The starting design is an antibody Fv that sits against a largely helical face of dihydroneopterin aldolase from Streptococcus pyogenes, using its heavy-chain CDR loops and CDR-L1.

Target sequence: MDKIVLEGCRFYGYHGAFKEEQTLGQIFLVDLELSVDLQAASLSDQLTDTVHYGIVFDSVRQLVEGGKFILIERLAGAICEQLFNEFPPIEAIKVAIKKENPPIAGHYKAVGIELERQR

Starting design: VH: EVQLVQSGAEVKKPGESLKISCKGSGYTNTYFYIGWVRQMPGKGLEWMGLISMLNGETEYSPSFQGQVTISADKSITTAYLQWSSLKASDTAMYYCARVLNKYTARQMSWGQGTLVTVSS VL: DIVMTQTPLSSPVTLGQPASISCRSSQSLLARFYFYALSWLQQRPGQPPRLLIYEASSRASGVPDRFSGSGAGTDFTLKISRVEAEDVGVYYCMQNLNGLATFGGGTKVEIK

Backbone model:
């Protein structure tokens, strides 16, 4: 299956179960793989034949920066719901969301989730 | 079927308050924006402002800032347009419109309109 | 505010003939990610507006292919290849480059 990839998207948001996360916020890292048949676009060179990853980025930004979810699993689900609604050609989505600096004592590079959804 | 359903026509007098509604029916989430549009009798479309159904943040067009209040109740997927004191010049058709992304009109849809008549 | 100027104000057209509507913006509508934040709406008599074209040239779902949009920068055009009786109404261009929309003044299409 052909894919459109967005890697290393960084957004400031207020998601989390802890009050500090909800009031102070932090950076969320988002990676996406969108399963889309790219054959038509690869032959036509027409933007109308593909999923515009710049618009995808803005849609994800509006959710991550504008929303306030307790669980990043819920945020990932919301991203999938939004992208499936906005972009009919998307057949499947793999999304990863990570926090680099949650208020959790310990030594780690990041904590996060990765989930997949089919249309 | 998903759709925007607006409240019914209103006949009011100058000085009265009014709150009209735009309810999203059949939507499974509130990850979108509702905009309000005025159309005075025989005139074109005027964008009044919008509200995020995700977080309640509003933006008003300059000519409508301070003239109306846009609000939302996310629990019932409803946006509102409100006047504290109506004027005869508020007589118009009012539409709500839904967009998923405020920078593109893809998937834009419209309510049926609410006619507001303000006369003494 | 981004000012949108439509021409003509009225377009009487013989049934089956083409119509062309022009829209000019006071600044470029090229969005950060290489699309034009320009849309065309149709308002039939007594009805709410309906999206025809988004992102300058993309037809909305259910819109007949006789409607086409084109243009770049500040100059955009809506064309109806063969006007039908159901196409009577007012057409608006709309921009939303910065999140707040503005409309052109409208073009009334009618059968002469």

All structures and effects described here are computed predictions, not measurements. Binder residues carry the prefix H: (heavy) or L: (light), and unprefixed residues belong to the target. Numbering runs sequentially along each chain.

H:Y31 rests on target L63, F69 and A78, H:L54 covers L63, G66 and G67, and H:N29 hydrogen-bonds to E81. H:Y33 and H:N101 meet at Q62, while H:L100 and H:R106 lie against E86. L:F33 and L:F35 cover the stretch from H52 to D58. Each trial mutates the parent sequence, meaning the best design so far.

## Trial 1: H:33 and H:55

For Y to H at position H:33 with N to W at position H:55, the prediction is that binding is sharply down. In the parent, H:Y33 hydrogen-bonds to target Q62 and H:N55 to the backbone of G66. Neither replacement can be placed reliably, so losing those bonds is only a possible cause.

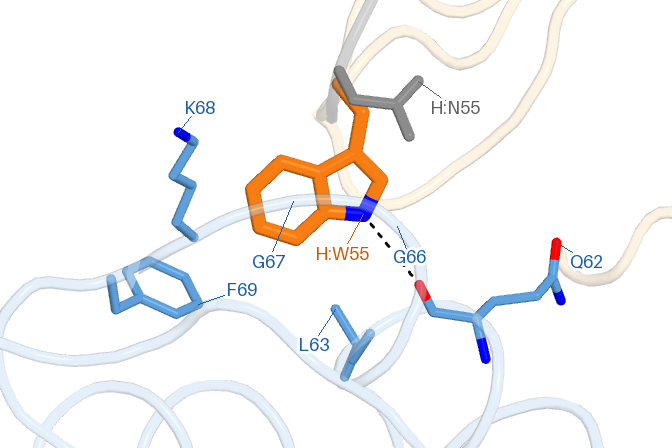
N to W at position H:55, with the old side chain gray, the new one orange and target residues, including Q62, G66 and F69, blue. The close-ups each come from a single predicted structure, whose polar contacts are dashed; the description keeps to bonds found in a majority of the models.

## Trial 2: H:29 and L:57

With N to S at position H:29 and S to V at position L:57, the predicted strength of binding persists. The shorter serine gives up the hydrogen bond to target E81, while the valine settles against T48 and H:T28 bonds to N85. These changes may offset each other, and the parent stays.

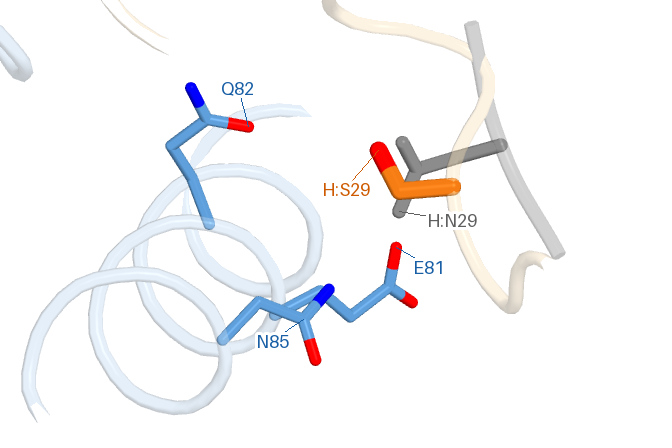
N to S at position H:29, beside target E81, Q82 and N85.

## Trial 3: L:35

The variant with F to Y at position L:35 is likely to bind about as well as the parent sequence. Either ring lies against target H52 and I55, and the added hydroxyl finds no partner. Polar contacts elsewhere are both gained and lost. The mutation is not kept.

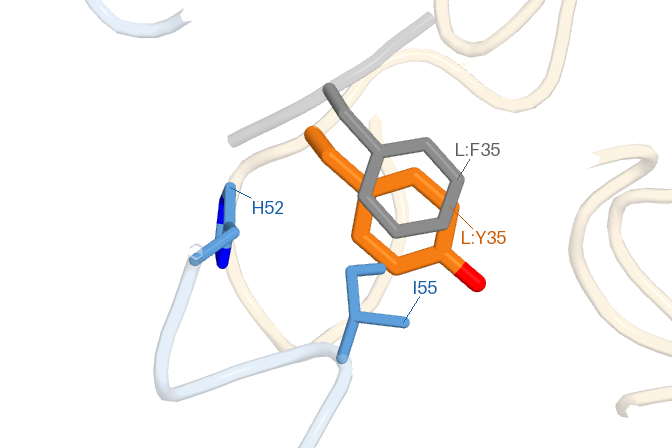
F to Y at position L:35, beside target H52 and I55.

## Trial 4: H:54 and L:35

Combining L to F at position H:54 with F to L at position L:35 yields a binder expected to grip less firmly than the parent. Both sites keep their partners, and H:F54 also reaches target F69. However, H:Y33 leaves Q62 and H:Y31 loses its backbone bond to Q82. The larger ring may displace CDR-H1, though the pair does not isolate it.

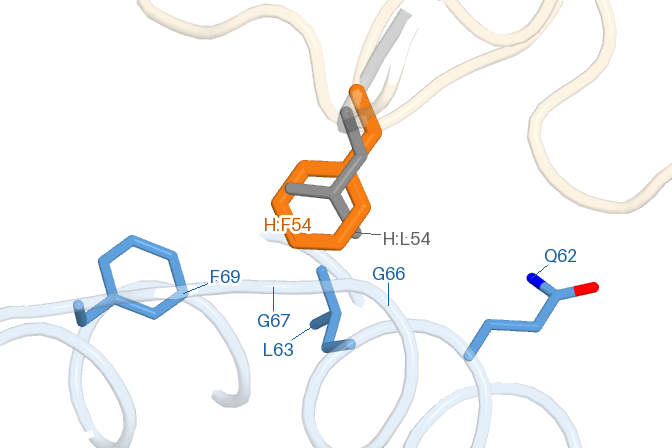
L to F at position H:54, beside target L63, G66, G67 and F69.

## Trial 5: H:101 and L:58

For N to G at position H:101 with S to N at position L:58, the computed verdict is an impaired binder. Glycine has no side chain to replace the asparagine's hydrogen bonds to target S59 and Q62, and H:Y33 also loses its bond to Q62. Position L:58 only grazes T48 either way, so the missing amide is the likelier cause.

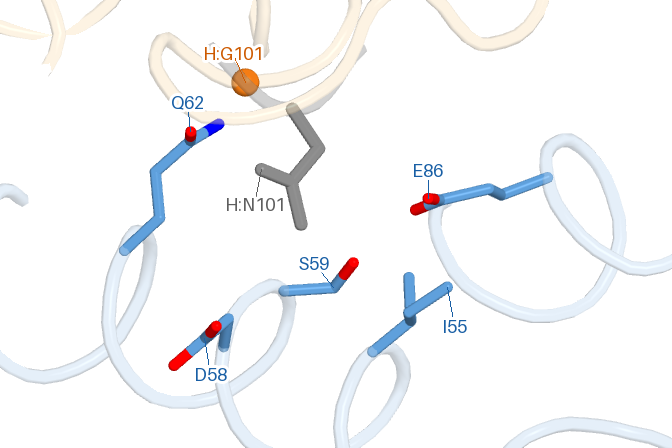
N to G at position H:101, beside target S59, Q62 and E86.

## Trial 6: L:33

According to the structural model, F to S at position L:33 slightly increases binding. The phenylalanine lies across target G54, F57 and D58. Serine gives up F57, keeps the backbone bond to H52, and adds hydrogen bonds to D58 and the backbone of G54. A small hydroxyl seems to suit this acidic spot better than a nonpolar ring. This variant becomes the parent sequence.

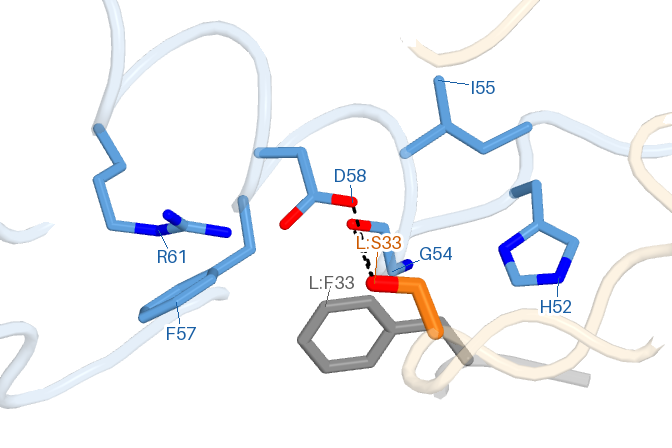
F to S at position L:33, beside target H52, G54, F57 and D58.

## Trial 7: H:54 and L:33

The call for L to F at position H:54 with S to L at position L:33 is that predicted binding is far down. Leucine cannot make the serine's hydrogen bonds to target G54 and D58. Meanwhile H:F54 trades L63 and G67 for Q62, and H:N101 loses its bond to Q62. Either mutation could contribute.

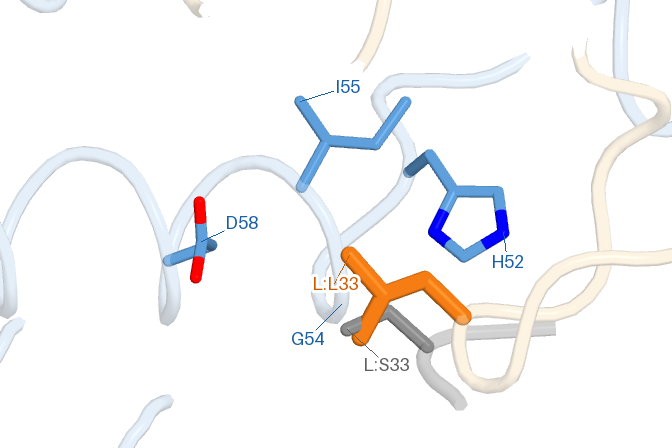
S to L at position L:33, beside target G54, I55 and D58.

## Trial 8: H:53 and L:35

With M to L at position H:53 and F to Y at position L:35, the modelled strength of binding grows. The contacts do not explain why: H:53 has no stable hold on the target, and L:Y35 keeps I55 but leaves H52. The tyrosine alone is neutral in trial 3, on a different parent, so the credit stays unassigned. Both mutations enter the parent sequence.

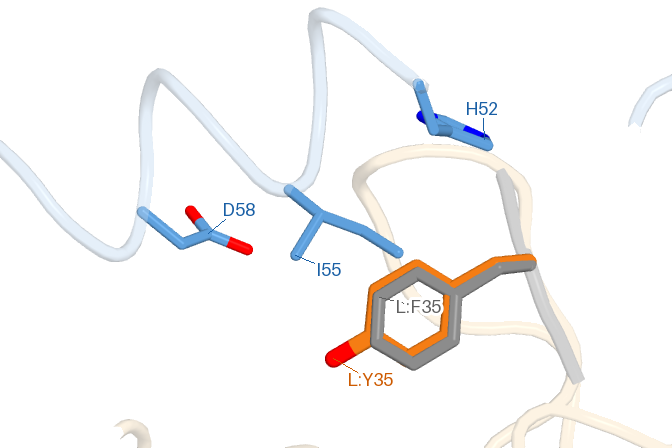
F to Y at position L:35, beside target H52, I55 and D58.

## Trial 9: H:57

The variant with E to D at position H:57 is likely to bind about as avidly as the parent. This CDR-H2 side chain shortens but keeps its charge, and neither form engages the target consistently. H:Y31 picks up contact with E81 to no evident benefit, and the parent stays.

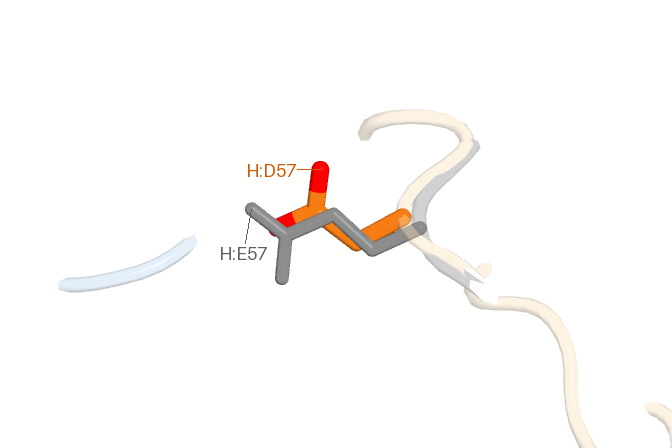
E to D at position H:57, with no target residue near enough to draw.

## Trial 10: H:57 and L:31

Pairing E to D at position H:57 with A to S at position L:31 yields a binder predicted to grip slightly less firmly. Neither site makes lasting target contact, but nearby L:S33 loses its hydrogen bonds to H52 and G54. Since the aspartate alone is neutral, the new serine may be nudging CDR-L1 in this setting.

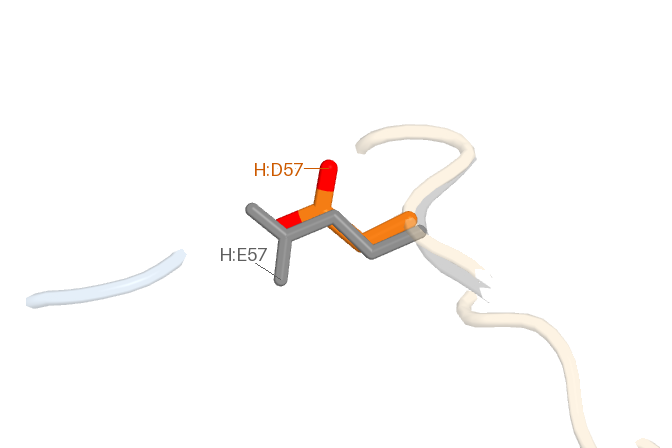
E to D at position H:57, with no target residue in drawing range.

## Trial 11: H:57 and H:99

For E to D at position H:57 with V to L at position H:99, the predicted verdict is an equivalent binder. Both swaps are conservative, and neither residue holds the target before or after, which probably explains the indifference. Neither is carried forward.

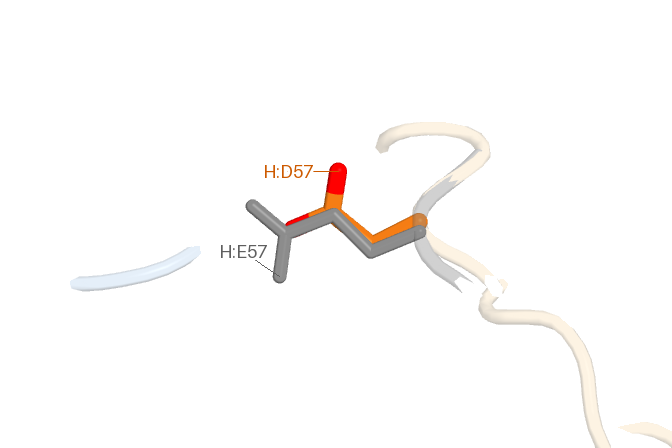
E to D at position H:57, too far from the target for its residues to appear.

## Trial 12: H:103 and L:58

In the model, Y to H at position H:103 with S to I at position L:58 decreases binding. The histidine exchanges the tyrosine's contact with target Q62 for contact with D58 and a hydrogen bond to R61, while L:58 still only skims T48. Elsewhere H:N29 loses E81, H:Y31 loses F69 and H:L100 loses N85. The new bond apparently fails to repay these wider losses.

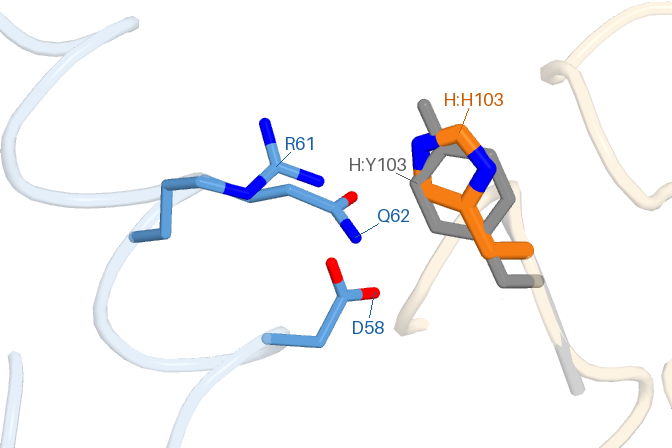
Y to H at position H:103, beside target D58, R61 and Q62.

## Trial 13: H:104

For T to Y at position H:104, the computed call is that binding is down. Threonine only brushes target I55 and E86, whereas tyrosine presses against both. However, H:R106 loses its hold on E86, and H:Y103 shifts from Q62 to D58. The added bulk seems to win contact at its neighbours' expense.

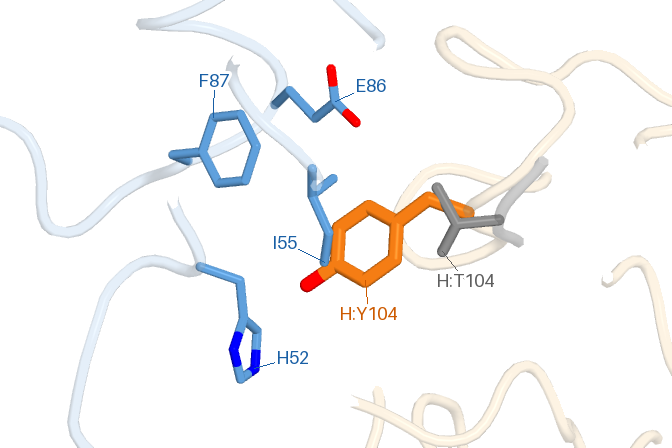
T to Y at position H:104, beside target I55, E86 and F87.

## Trial 14: H:99 and H:108

With V to L at position H:99 and M to D at position H:108, the expected strength of binding grows. Neither residue has a stable target contact, but the CDR-H3 loop between them changes partners. The backbone of H:L100 now bonds to target Q62 in place of H:Y33 and H:N101, and H:N101 also trades its bond to S59 for the backbone of I55.

The loop may be better seated. The neutral result with H:L99 in trial 11 points to the aspartate or to the combination. Both mutations join the parent sequence.

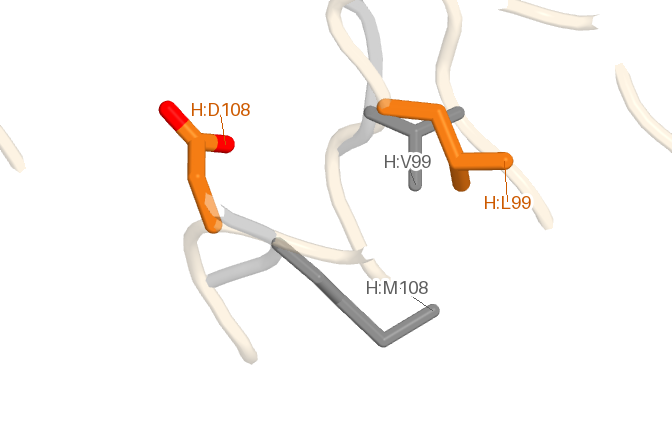
V to L at position H:99 and M to D at position H:108, with no target residue near enough to draw.

## Trial 15: H:101 and H:103

The variant with N to H at position H:101 and Y to H at position H:103 is likely to bind far less avidly than the parent. H:H101 still bonds to target E86 but loses the bond to the I55 backbone. H:H103 retains none of the tyrosine's contact with D58, R61 and Q62. A new salt bridge from L:R32 to D58 apparently cannot compensate.

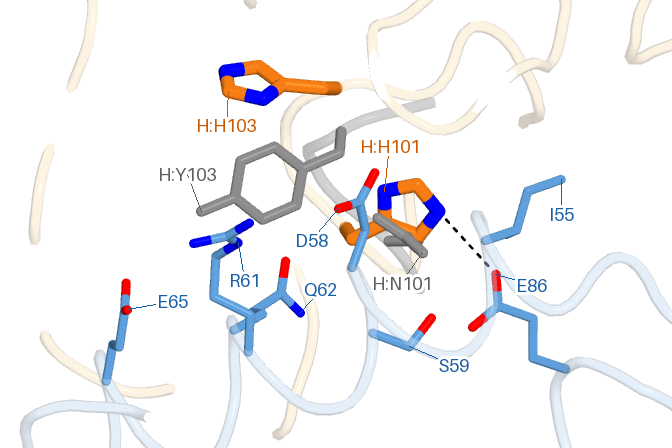
N to H at position H:101 and Y to H at position H:103, beside target I55, D58, R61, Q62 and E86.

## Trial 16: H:103 and L:58

Combining Y to N at position H:103 with S to T at position L:58 yields a binder modelled to grip less firmly. Asparagine hardly reaches target D58, R61 and Q62, which the tyrosine covers, and the bonds from H:L100 to Q62 and H:N101 to I55 disappear. With L:58 still at the fringe of T48, the lost ring is the more plausible cause.

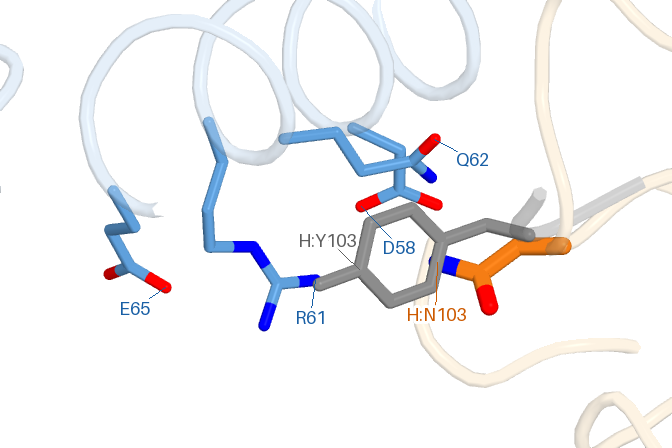
Y to N at position H:103, beside target D58, R61 and Q62.

## Trial 17: L:31 and L:32

For A to S at position L:31 with R to K at position L:32, the predicted verdict is a slightly improved binder. Neither CDR-L1 position engages the target steadily, so contacts offer no explanation. The same serine accompanies a slight loss in trial 10, suggesting that the lysine or the changed background matters. This variant becomes the parent sequence.

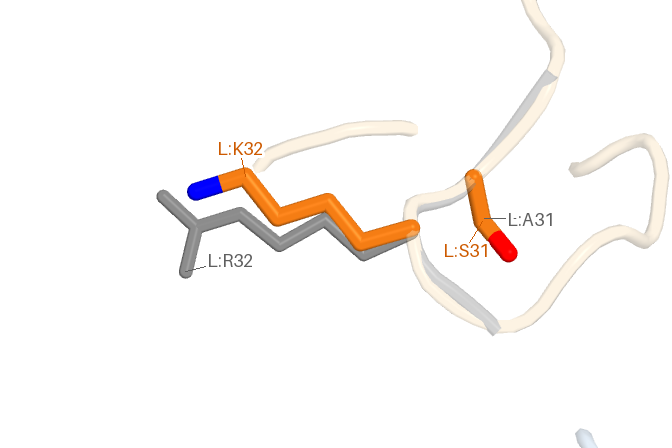
A to S at position L:31 and R to K at position L:32, with no target residue in drawing range.

## Trial 18: H:54

According to the structural model, L to V at position H:54 leaves binding essentially unaffected. The shorter valine keeps target L63 but no longer reaches G66 or G67, and H:Y31 loses its backbone bond to Q82. An aliphatic contact with L63 may be enough here. The parent keeps its leucine.

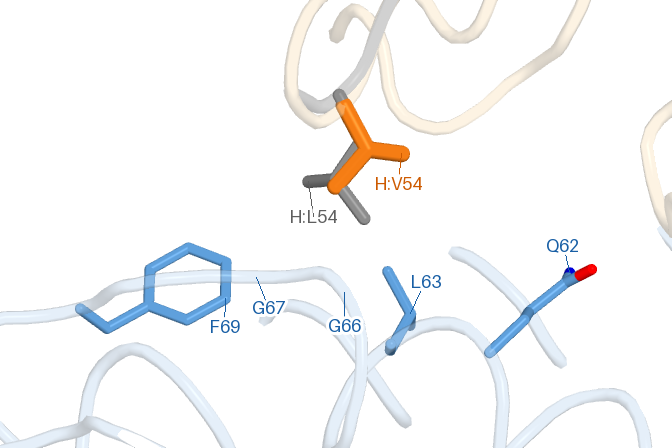
L to V at position H:54, beside target L63, G66 and G67.

## Trial 19: H:100

The prediction for L to Q at position H:100 is that binding is down. Glutamine preserves the backbone bonds to target Q62 and Q82 and still lies against N85 and E86, while H:Y31 swaps its bond to Q82 for one to R74. These contacts explain little, though a polar amide may cost more to bury than leucine.

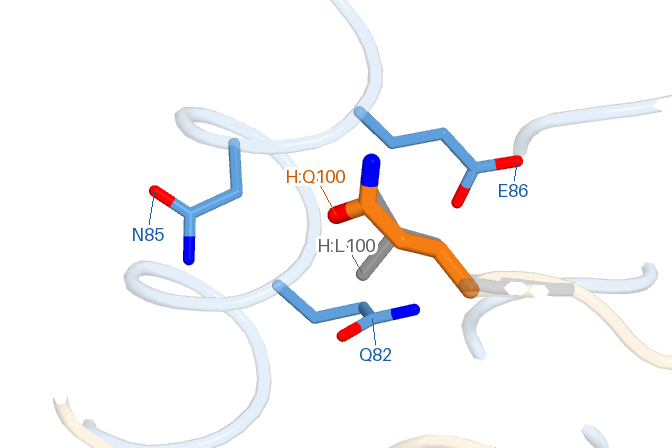
L to Q at position H:100, beside target Q82, N85 and E86.

## The resulting design

The best design overall comes from trial 17 and is predicted to bind far better than the start. Its new residues are H:L53, H:L99, H:D108, L:S31, L:K32, L:S33 and L:Y35.

Final sequence: VH: EVQLVQSGAEVKKPGESLKISCKGSGYTNTYFYIGWVRQMPGKGLEWMGLISLLNGETEYSPSFQGQVTISADKSITTAYLQWSSLKASDTAMYYCARLLNKYTARQDSWGQGTLVTVSS VL: DIVMTQTPLSSPVTLGQPASISCRSSQSLLSKSYYYALSWLQQRPGQPPRLLIYEASSRASGVPDRFSGSGAGTDFTLKISRVEAEDVGVYYCMQNLNGLATFGGGTKVEIK

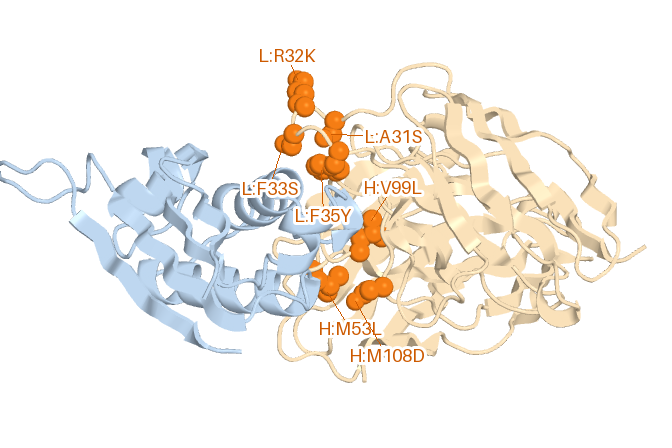
The whole final complex, with the target pale blue, the binder pale orange and the side chains that differ from the start as orange spheres.

## What this target wants

The predictions favor a CDR-H3 seated between target Q62 and E86. That means a nonpolar leucine at H:100 against N85 and E86, a compact amide at H:101 bonding to E86 and the I55 backbone, and a broad tyrosine at H:103 across D58, R61 and Q62. Alongside, the best design keeps H:Y31 on the hydrophobic patch of L63, F69 and A78, H:Y33 on Q62, and H:N55 bonded to the G66 backbone. Leucine or valine serves at H:54.

On the light chain, the predictions favor serine at L:33 and tyrosine at L:35, both hydrogen-bonded to target D58 in the final model. Positions without direct contact, especially those flanking CDR-H3, are also worth varying.

They disfavor tyrosine at H:104 and glutamine at H:100. On the less certain evidence of paired mutations, they also argue against large rings at H:54 or H:55, histidine at H:33, leucine at L:33, and replacing H:N101 or H:Y103. Added bulk is best avoided where it costs neighbouring residues their contacts.